User: The surface this binder covers is mostly loops, edged by a helix bearing a tryptophan. The target is a PDZ domain-containing protein from Lophotrochozoa, and the binder is a 94-residue minibinder.

Target: MLKPAKQPPKSPSPTKNKREPRHWNERVHECILSAGPEGLFPMVIKGGAENGQFCYIGEIKQDQMNYHSGKLHHDEILLEIQGQKVSGFTLRDLLEWLKHVSKNSAPVMFKTIKAGE

Starting binder: MSENYSEEEIKRRLERLLADALMIFQDAIEGRKVKKGEDSPEKRLGDILTKAKFLLEKLENTGKEELKELIKIRKKAIKNIEKFYEFVKENYPN

In silico complex, binder last:
């Protein structure tokens, strides 16, 4: 079994005085997956800093995903990919980063947050 | 702003401010401590919003029809950043 990450409880609310933001309903989780044979993840990424938005996941072809641990879902916000914080990325920069980390078919860690779940 | 930045420069600076704001917000919600001498996330986001609104006003003042869609998008973007700013103010993350 892959290390599913440390204890999730080490991630109290990012705010020191509160466990989670009231407006975000934060549910941070991690997912580990590999790119497909062509080096692409079969999902659409939307948003981006140029729109004042975090990058988030649109359509996913779930049957084409090579998951090792966890699962990605539609509308999840991308916070970190393979150790790189991506919340301030433009969509263009995020897609370039994904291309970079997918080169070796190595497992890639995604940290996301569910909106409204 | 009295500096005569080109329209392209204003667009790029506005985009950078939006990206910076999102990064500051992520650091704050993940509990990153403010180093000695650094401004708080609240102050940094407030400053970014002030600058972004000023740059957006410059674009609006051109009156150019071709900027209408961009201005609409950037207004929404700034409004999103304002929500993040209000959250940071309420919770005072360091």
């Amino acid at each position: 079994m892959l290390k599913p990450a440390k204890q999730p409880p080490k991630s109290p609310s990012p705010t020191k005085n509160k466990r989670e933001p009231r407006h975000w309903n934060e549910r941070v989780h991690e997912c580990i997956l590999s790119a497909g044979p062509e080096g692409l993840f079969p999902m659409v990424i939307k948003g981006g800093a140029e729109n004042g938005q975090f990058c988030y996941i649109g359509e996913i072809k779930q049957d084409q995903m090579n998951y090792h641990s966890g699962k990605l879902h539609h509308d999840e916000i991308l916070l970190e990919i393979q150790g790189q914080k991506v919340s301030g990325f433009t969509l263009r920069d995020l897609l370039e980063w994904l291309k970079h980390v997918s080169k070796n078919s190595a497992p890639v860690m995604f940290k996301t947050i569910k909106a409204g779940e | 702003m009295s500096e005569n930045y080109s329209e392209e420069e204003i667009k790029r600076r506005l985009e950078r401010l939006l990206a910076d704001a999102l990064m500051i917000f992520q650091d704050a919600i993940e509990g990153r401590k403010v180093k000695k001498g650094e401004d708080s996330p609240e102050k940094r986001l407030g400053d970014i919003l002030t600058k972004a609104k000023f740059l957006l006003e410059k674009l609006e003042n051109t009156g150019k029809e071709e900027l209408k869609e961009l201005i609409k998008i950037r207004k929404k973007a700034i409004k999103n950043i304002e929500k993040f700013y209000e959250f940071v103010k309420e919770n005072y993350p360091n």

How do they meet?

Advisor: All structures and binding effects here are computed predictions rather than measurements. Binder helices 1 and 3 cover the target's Ala49 to Phe54 loop and Trp24, and helix 1 also reaches target Lys85, Ser87 and Gly88. Each mutant is compared with the template, the best design so far.

User: True or false: L18D strengthens binding.

Advisor: False; predicted binding gets far weaker. Leu18 in binder helix 1 grazes target Ala49, Glu50 and Gly52, while the mutant cannot be placed reliably. A carboxylate here may repel Glu50 or unsettle the binder's own packing.

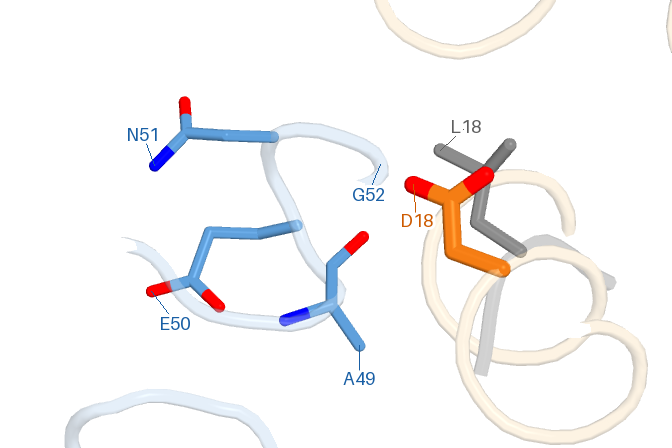
L18D on the earlier pose near target Ala49 to Gly52, with the old side chain gray, the new orange and target residues blue. Throughout, dashed lines are the polar contacts of just the one model drawn; the description keeps to bonds found in a majority of the models.

User: Is F84N an upgrade over the template?

Advisor: No, it's predicted to be a sideways move. Phe84 in binder helix 3 rests against target Trp24 and Phe54. Asparagine keeps no lasting contact and the binder shifts, so the contacts don't explain why the loss is tolerated.

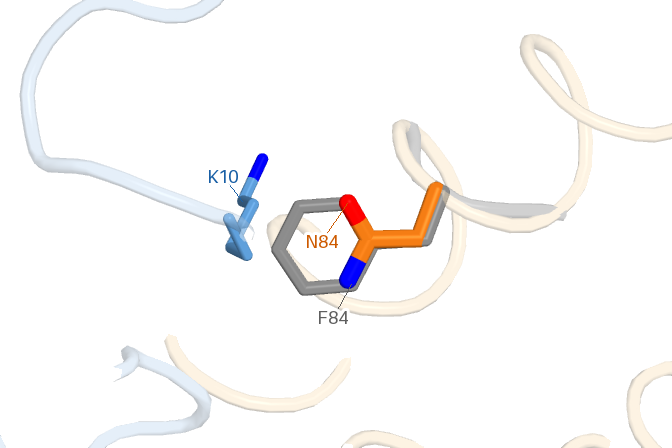
F84N near target Lys10, with the old binder laid onto the new pose.

User: Would R74N with I81Y help or hurt?

Advisor: Hurt, by prediction. In binder helix 3, Arg74 hydrogen-bonds to the backbone of target Glu50, and Ile81 brushes target Gly52. The mutant's placement is uncertain. Asparagine may be too short or tyrosine too bulky, but neither substitution is isolated.

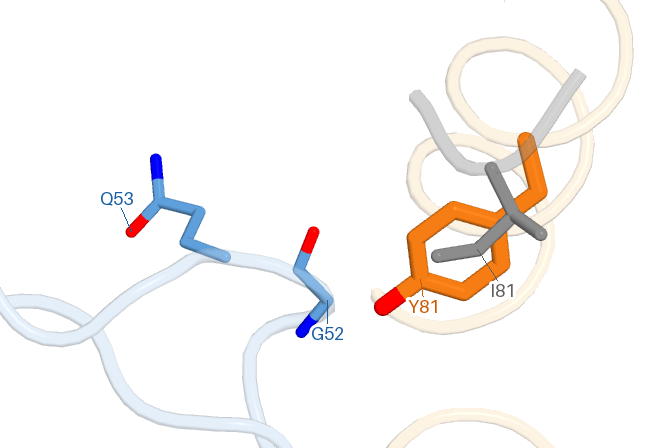
I81Y beside target Gly52 and Gln53.

User: Does F84Y bring about stronger binding?

Advisor: Yes, stronger binding is predicted, and this becomes the template. Tyr84 lies against target Phe54 in a shifted pose. Binder Ile81 settles onto target Gly52, while binder Gln26 loses a hydrogen bond to target Ser87 and binder Ile73 loses its packing on target Asn51. The added hydroxyl has no evident partner, so the benefit may come from reseating.

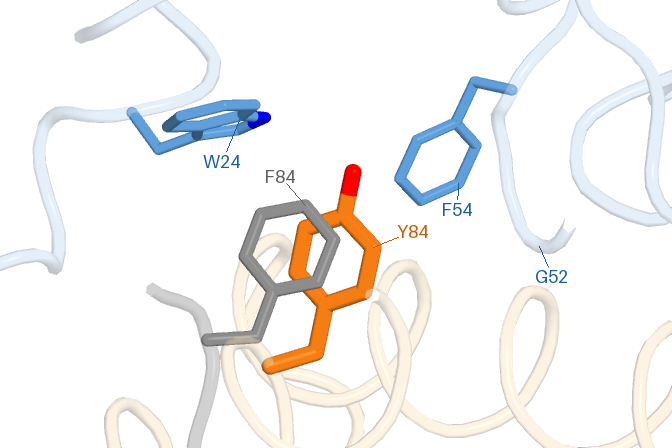
F84Y with target Trp24, Gly52 and Phe54.

User: Predict the direction in which L22Y shifts affinity.

Advisor: Downward; predicted affinity drops sharply. Leu22 in binder helix 1 nestles among target Ala49, Gly52, Gln53 and Phe54. With tyrosine no dependable complex emerges, suggesting that the ring doesn't fit there.

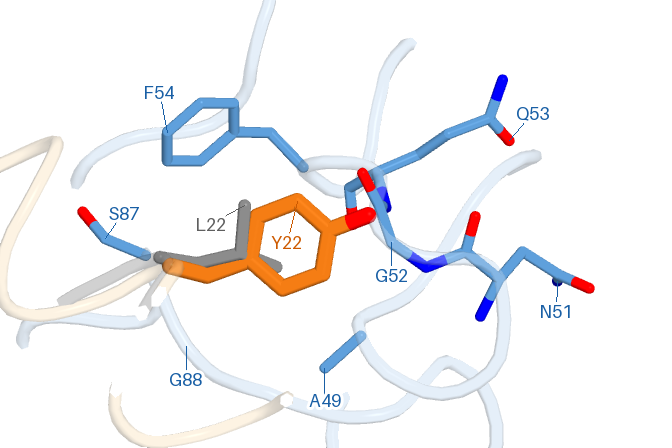
L22Y on the earlier pose, near target Ala49, Gly52, Gln53 and Phe54.

User: Should A77V be considered a downgrade?

Advisor: Yes, a large predicted downgrade. Ala77 in binder helix 3 sits against target Asn51, and valine leaves the docking unresolved. Its branched side chain probably crowds a close approach between helix and loop.

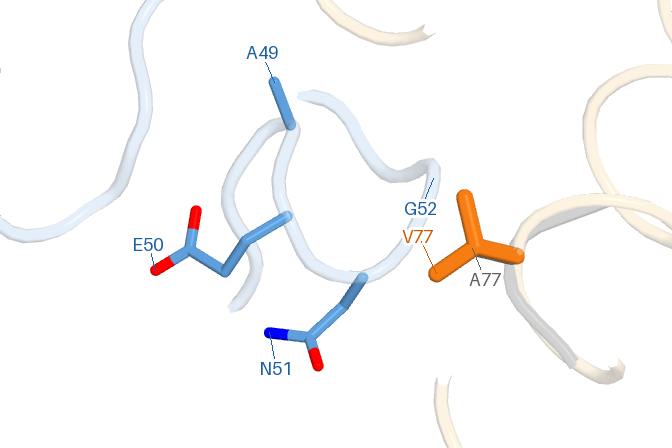
A77V on the earlier pose, beside target Ala49 to Gly52.

User: True or false: M23K strengthens binding.

Advisor: True, modelled binding improves, and the substitution joins the template. Like methionine, lysine in binder helix 1 leans on target Gly88, and binder Gln26 regains its hydrogen bond to target Ser87. Lysine plausibly preserves the packing with its carbon chain while its charged tip suits the water nearby.

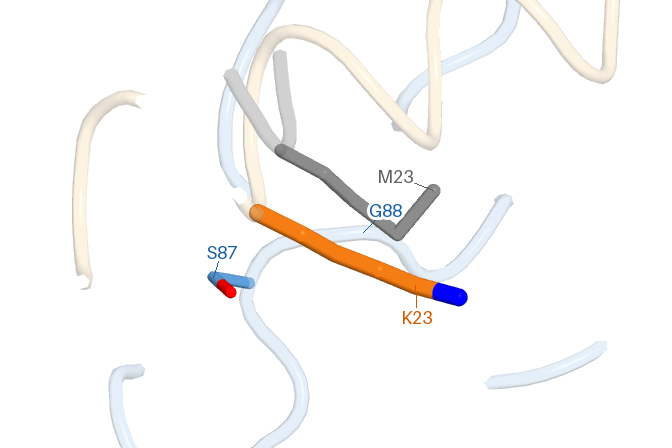
M23K with target Ser87 and Gly88.

User: Is A19E with L22A an upgrade?

Advisor: No, it's a steep predicted downgrade, with no trustworthy pose. Ala19 in binder helix 1 touches target Gly88, where glutamate may lack room, and alanine at binder position 22 would fill less of the space beside target Phe54. This pair alone cannot separate the effects.

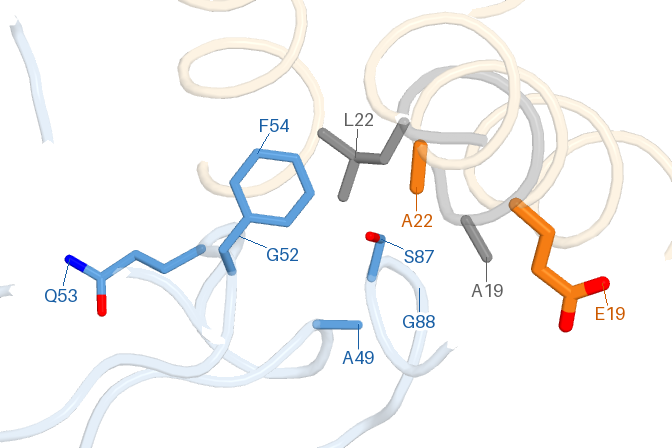
L22A and A19E near target Ala49, Phe54 and Gly88.

User: Would L22A alone help or hurt?

Advisor: Hurt, and badly, in the prediction. Without leucine's reach to target Ala49, Gly52, Gln53 and Phe54, the binder again finds no convincing seat. This substitution suffices for a large loss, leaving the effect of A19E unknown.

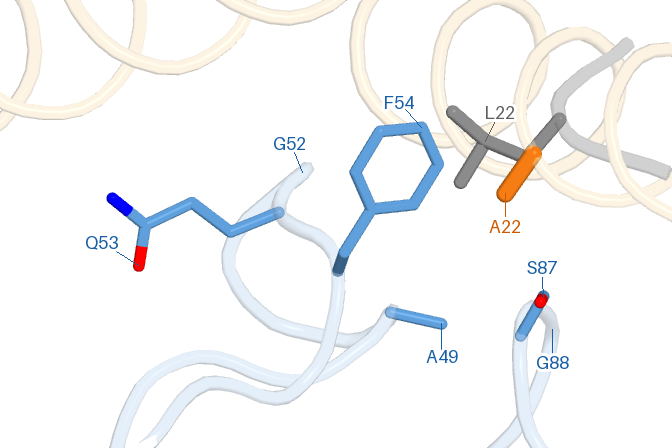
L22A with target Ala49, Gly52, Gln53 and Phe54.

User: Does A28V with R74K bring about stronger binding?

Advisor: Yes, computed binding is stronger, and both enter the template. Lys74 keeps arginine's hydrogen bond to the backbone of target Glu50, though not its packing there. Position 28 in binder helix 1 has no persistent target contact before or after. The contacts don't explain the gain, and neither substitution can take sole credit.

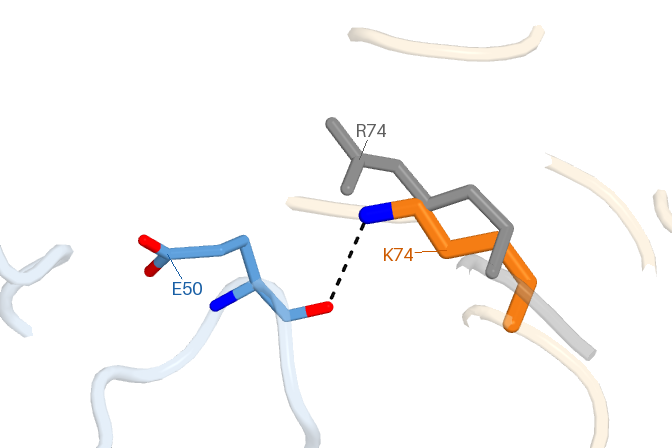
R74K beside target Glu50.

User: Which way does I73L with Y84Q shift affinity?

Advisor: Downward; affinity is expected to drop. Binder Ile73 only skims target Glu50 and Asn51, and leucine loses even that. Binder Tyr84, which in this template meets both target Trp24 and Phe54, gives way to a glutamine that just grazes Gly52 and Phe54. Binder Phe87 also comes off Trp24. Thinner packing may be responsible, though the substitutions aren't separated.

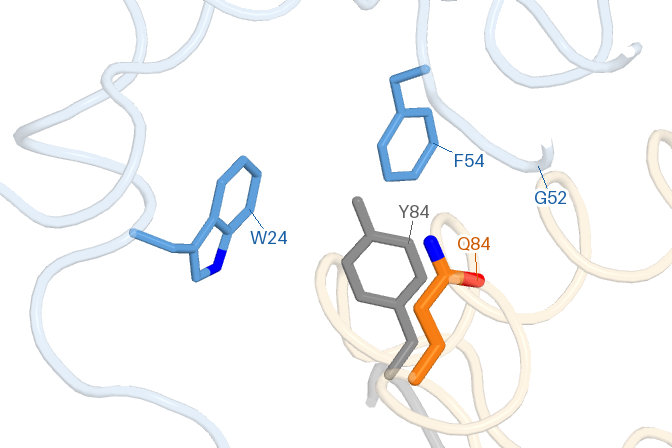
Y84Q with target Trp24, Gly52 and Phe54.

User: Should R16K with L22K count as a downgrade?

Advisor: Yes, a severe predicted downgrade, without a reliable pose. Arg16 in binder helix 1 has no stable target contact, so suspicion falls on putting a charge into leucine's niche by target Phe54. That remains an inference from a double mutant.

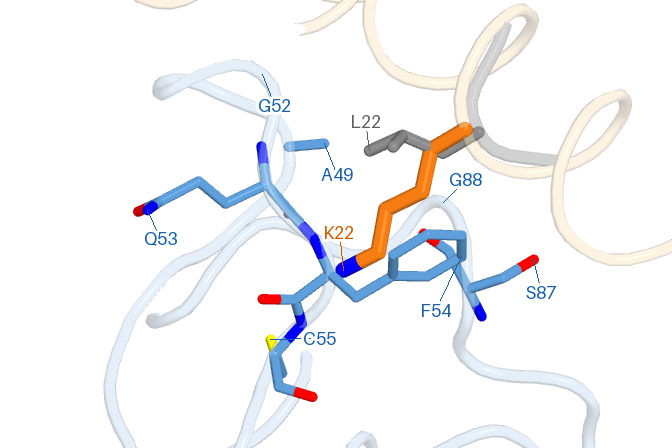
L22K on the earlier pose, near target Ala49, Gln53 and Phe54.

User: True or false: Y84M strengthens binding.

Advisor: False; predicted binding gets weaker. Methionine only brushes target Gly52 and Phe54, and probably cannot replace tyrosine's fit against Trp24 and Phe54. Binder Arg32 also comes near target Lys85, bringing like charges together.

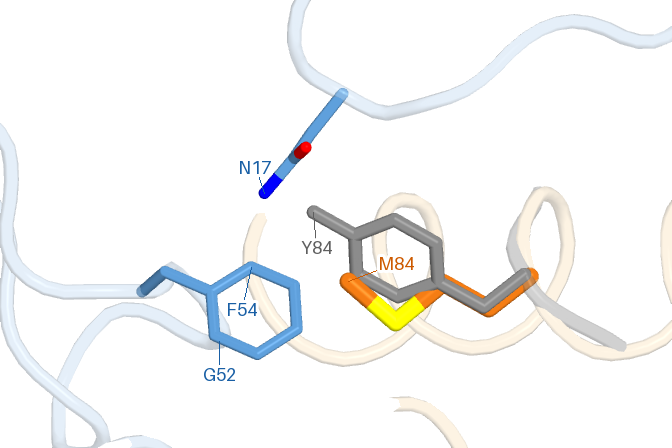
Y84M near target Asn17, Gly52 and Phe54, with the old binder laid onto the new pose.

User: Is Y84M with P93F an upgrade?

Advisor: No, it's a modelled downgrade. Met84 rests on target Phe54 but misses Trp24, and binder loop position 93 stays out of the interface with either residue. The result is consistent with Y84M alone.

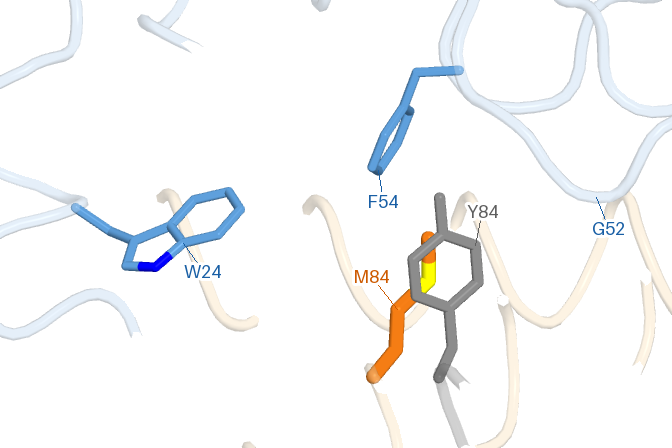
Y84M with target Trp24, Gly52 and Phe54.

User: Would F87I help or hurt?

Advisor: Neither, really, by prediction, so the template stands. Phe87 in binder helix 3 contacts target Pro21 and Trp24, whereas isoleucine keeps only Pro21. Binder Tyr84 also leaves Trp24, but binder Asn91 gains packing against Pro21, which may compensate.

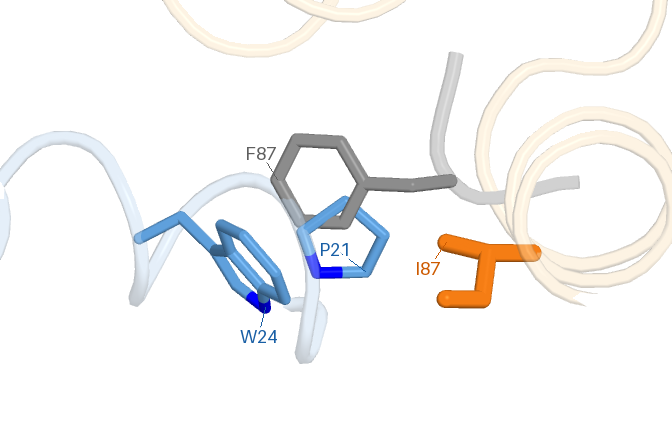
F87I with target Pro21 and Trp24.

User: Does L18W with L22Q bring about stronger binding?

Advisor: No, predicted binding weakens greatly, and the complex is ill defined. Binder Leu18 lies against target Glu50, where tryptophan may be too large, while glutamine brings a polar amide to binder Leu22's site by target Phe54. Either could contribute.

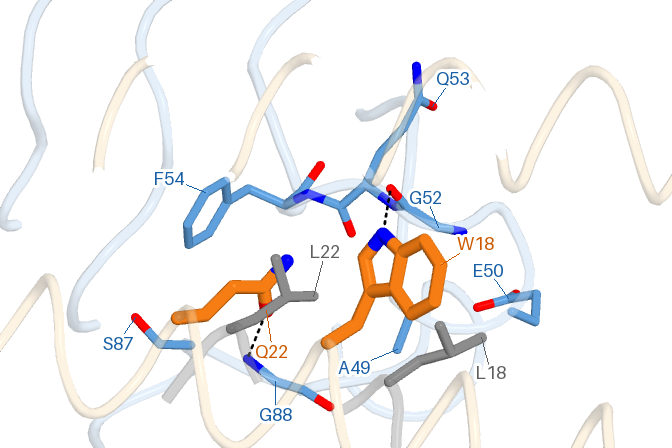
L22Q and L18W near target Ala49, Glu50 and Phe54.

User: Predict the direction in which P93L shifts affinity.

Advisor: Neither direction; expected affinity is about unchanged, and the template stays. Neither residue in this binder loop holds onto the target. Binder Tyr84 loses its contact with target Trp24 at no apparent cost.

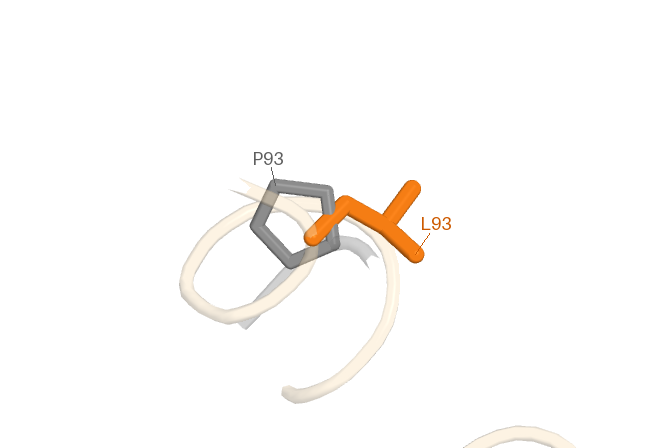
P93L with the old binder laid onto the new pose and no target residue close enough to draw.

User: Which design is best overall, and what does this target want?

Advisor: The best carries M23K, A28V, R74K and F84Y. It is predicted to bind far better than the start, with a confidently modelled interface.

Final binder: MSENYSEEEIKRRLERLLADALKIFQDVIEGRKVKKGEDSPEKRLGDILTKAKFLLEKLENTGKEELKELIKIKKKAIKNIEKYYEFVKENYPN

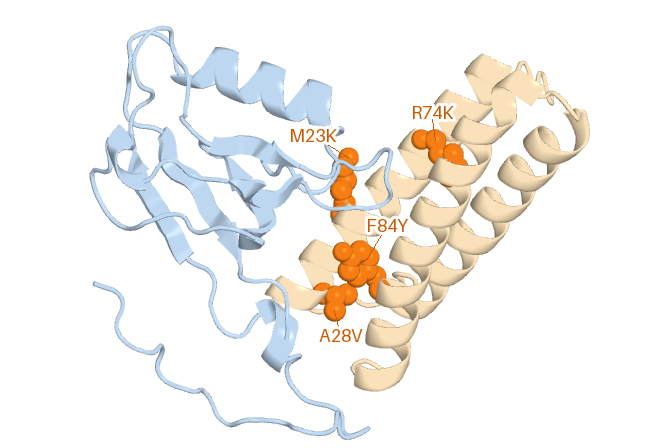
The final complex, with the target pale blue, the binder pale orange and side chains that differ from the start as orange spheres.

The predictions favor a close fit to the target's Ala49 to Phe54 loop: a medium-sized hydrophobic leucine at binder position 22, a small alanine at 77 and tyrosine at 84. Aromaticity alone doesn't explain that last preference, since phenylalanine and asparagine fare alike. They also favor keeping binder Leu18, a long hydrogen-bond donor at 74 for the backbone of target Glu50, and lysine at 23 over target Gly88.

In the final model, binder Phe25 and Ile29 cover target Trp24, binder Gln26 hydrogen-bonds to target Leu79 and Ser87, and binder Asp27 and Glu30 form salt bridges with target Lys85, though no mutant tests these. Binder position 87 tolerates isoleucine, and 93 leucine. The predictions argue against shrinking, enlarging or adding polarity to binder Leu22, and against aspartate at 18, valine at 77 and methionine in place of Tyr84.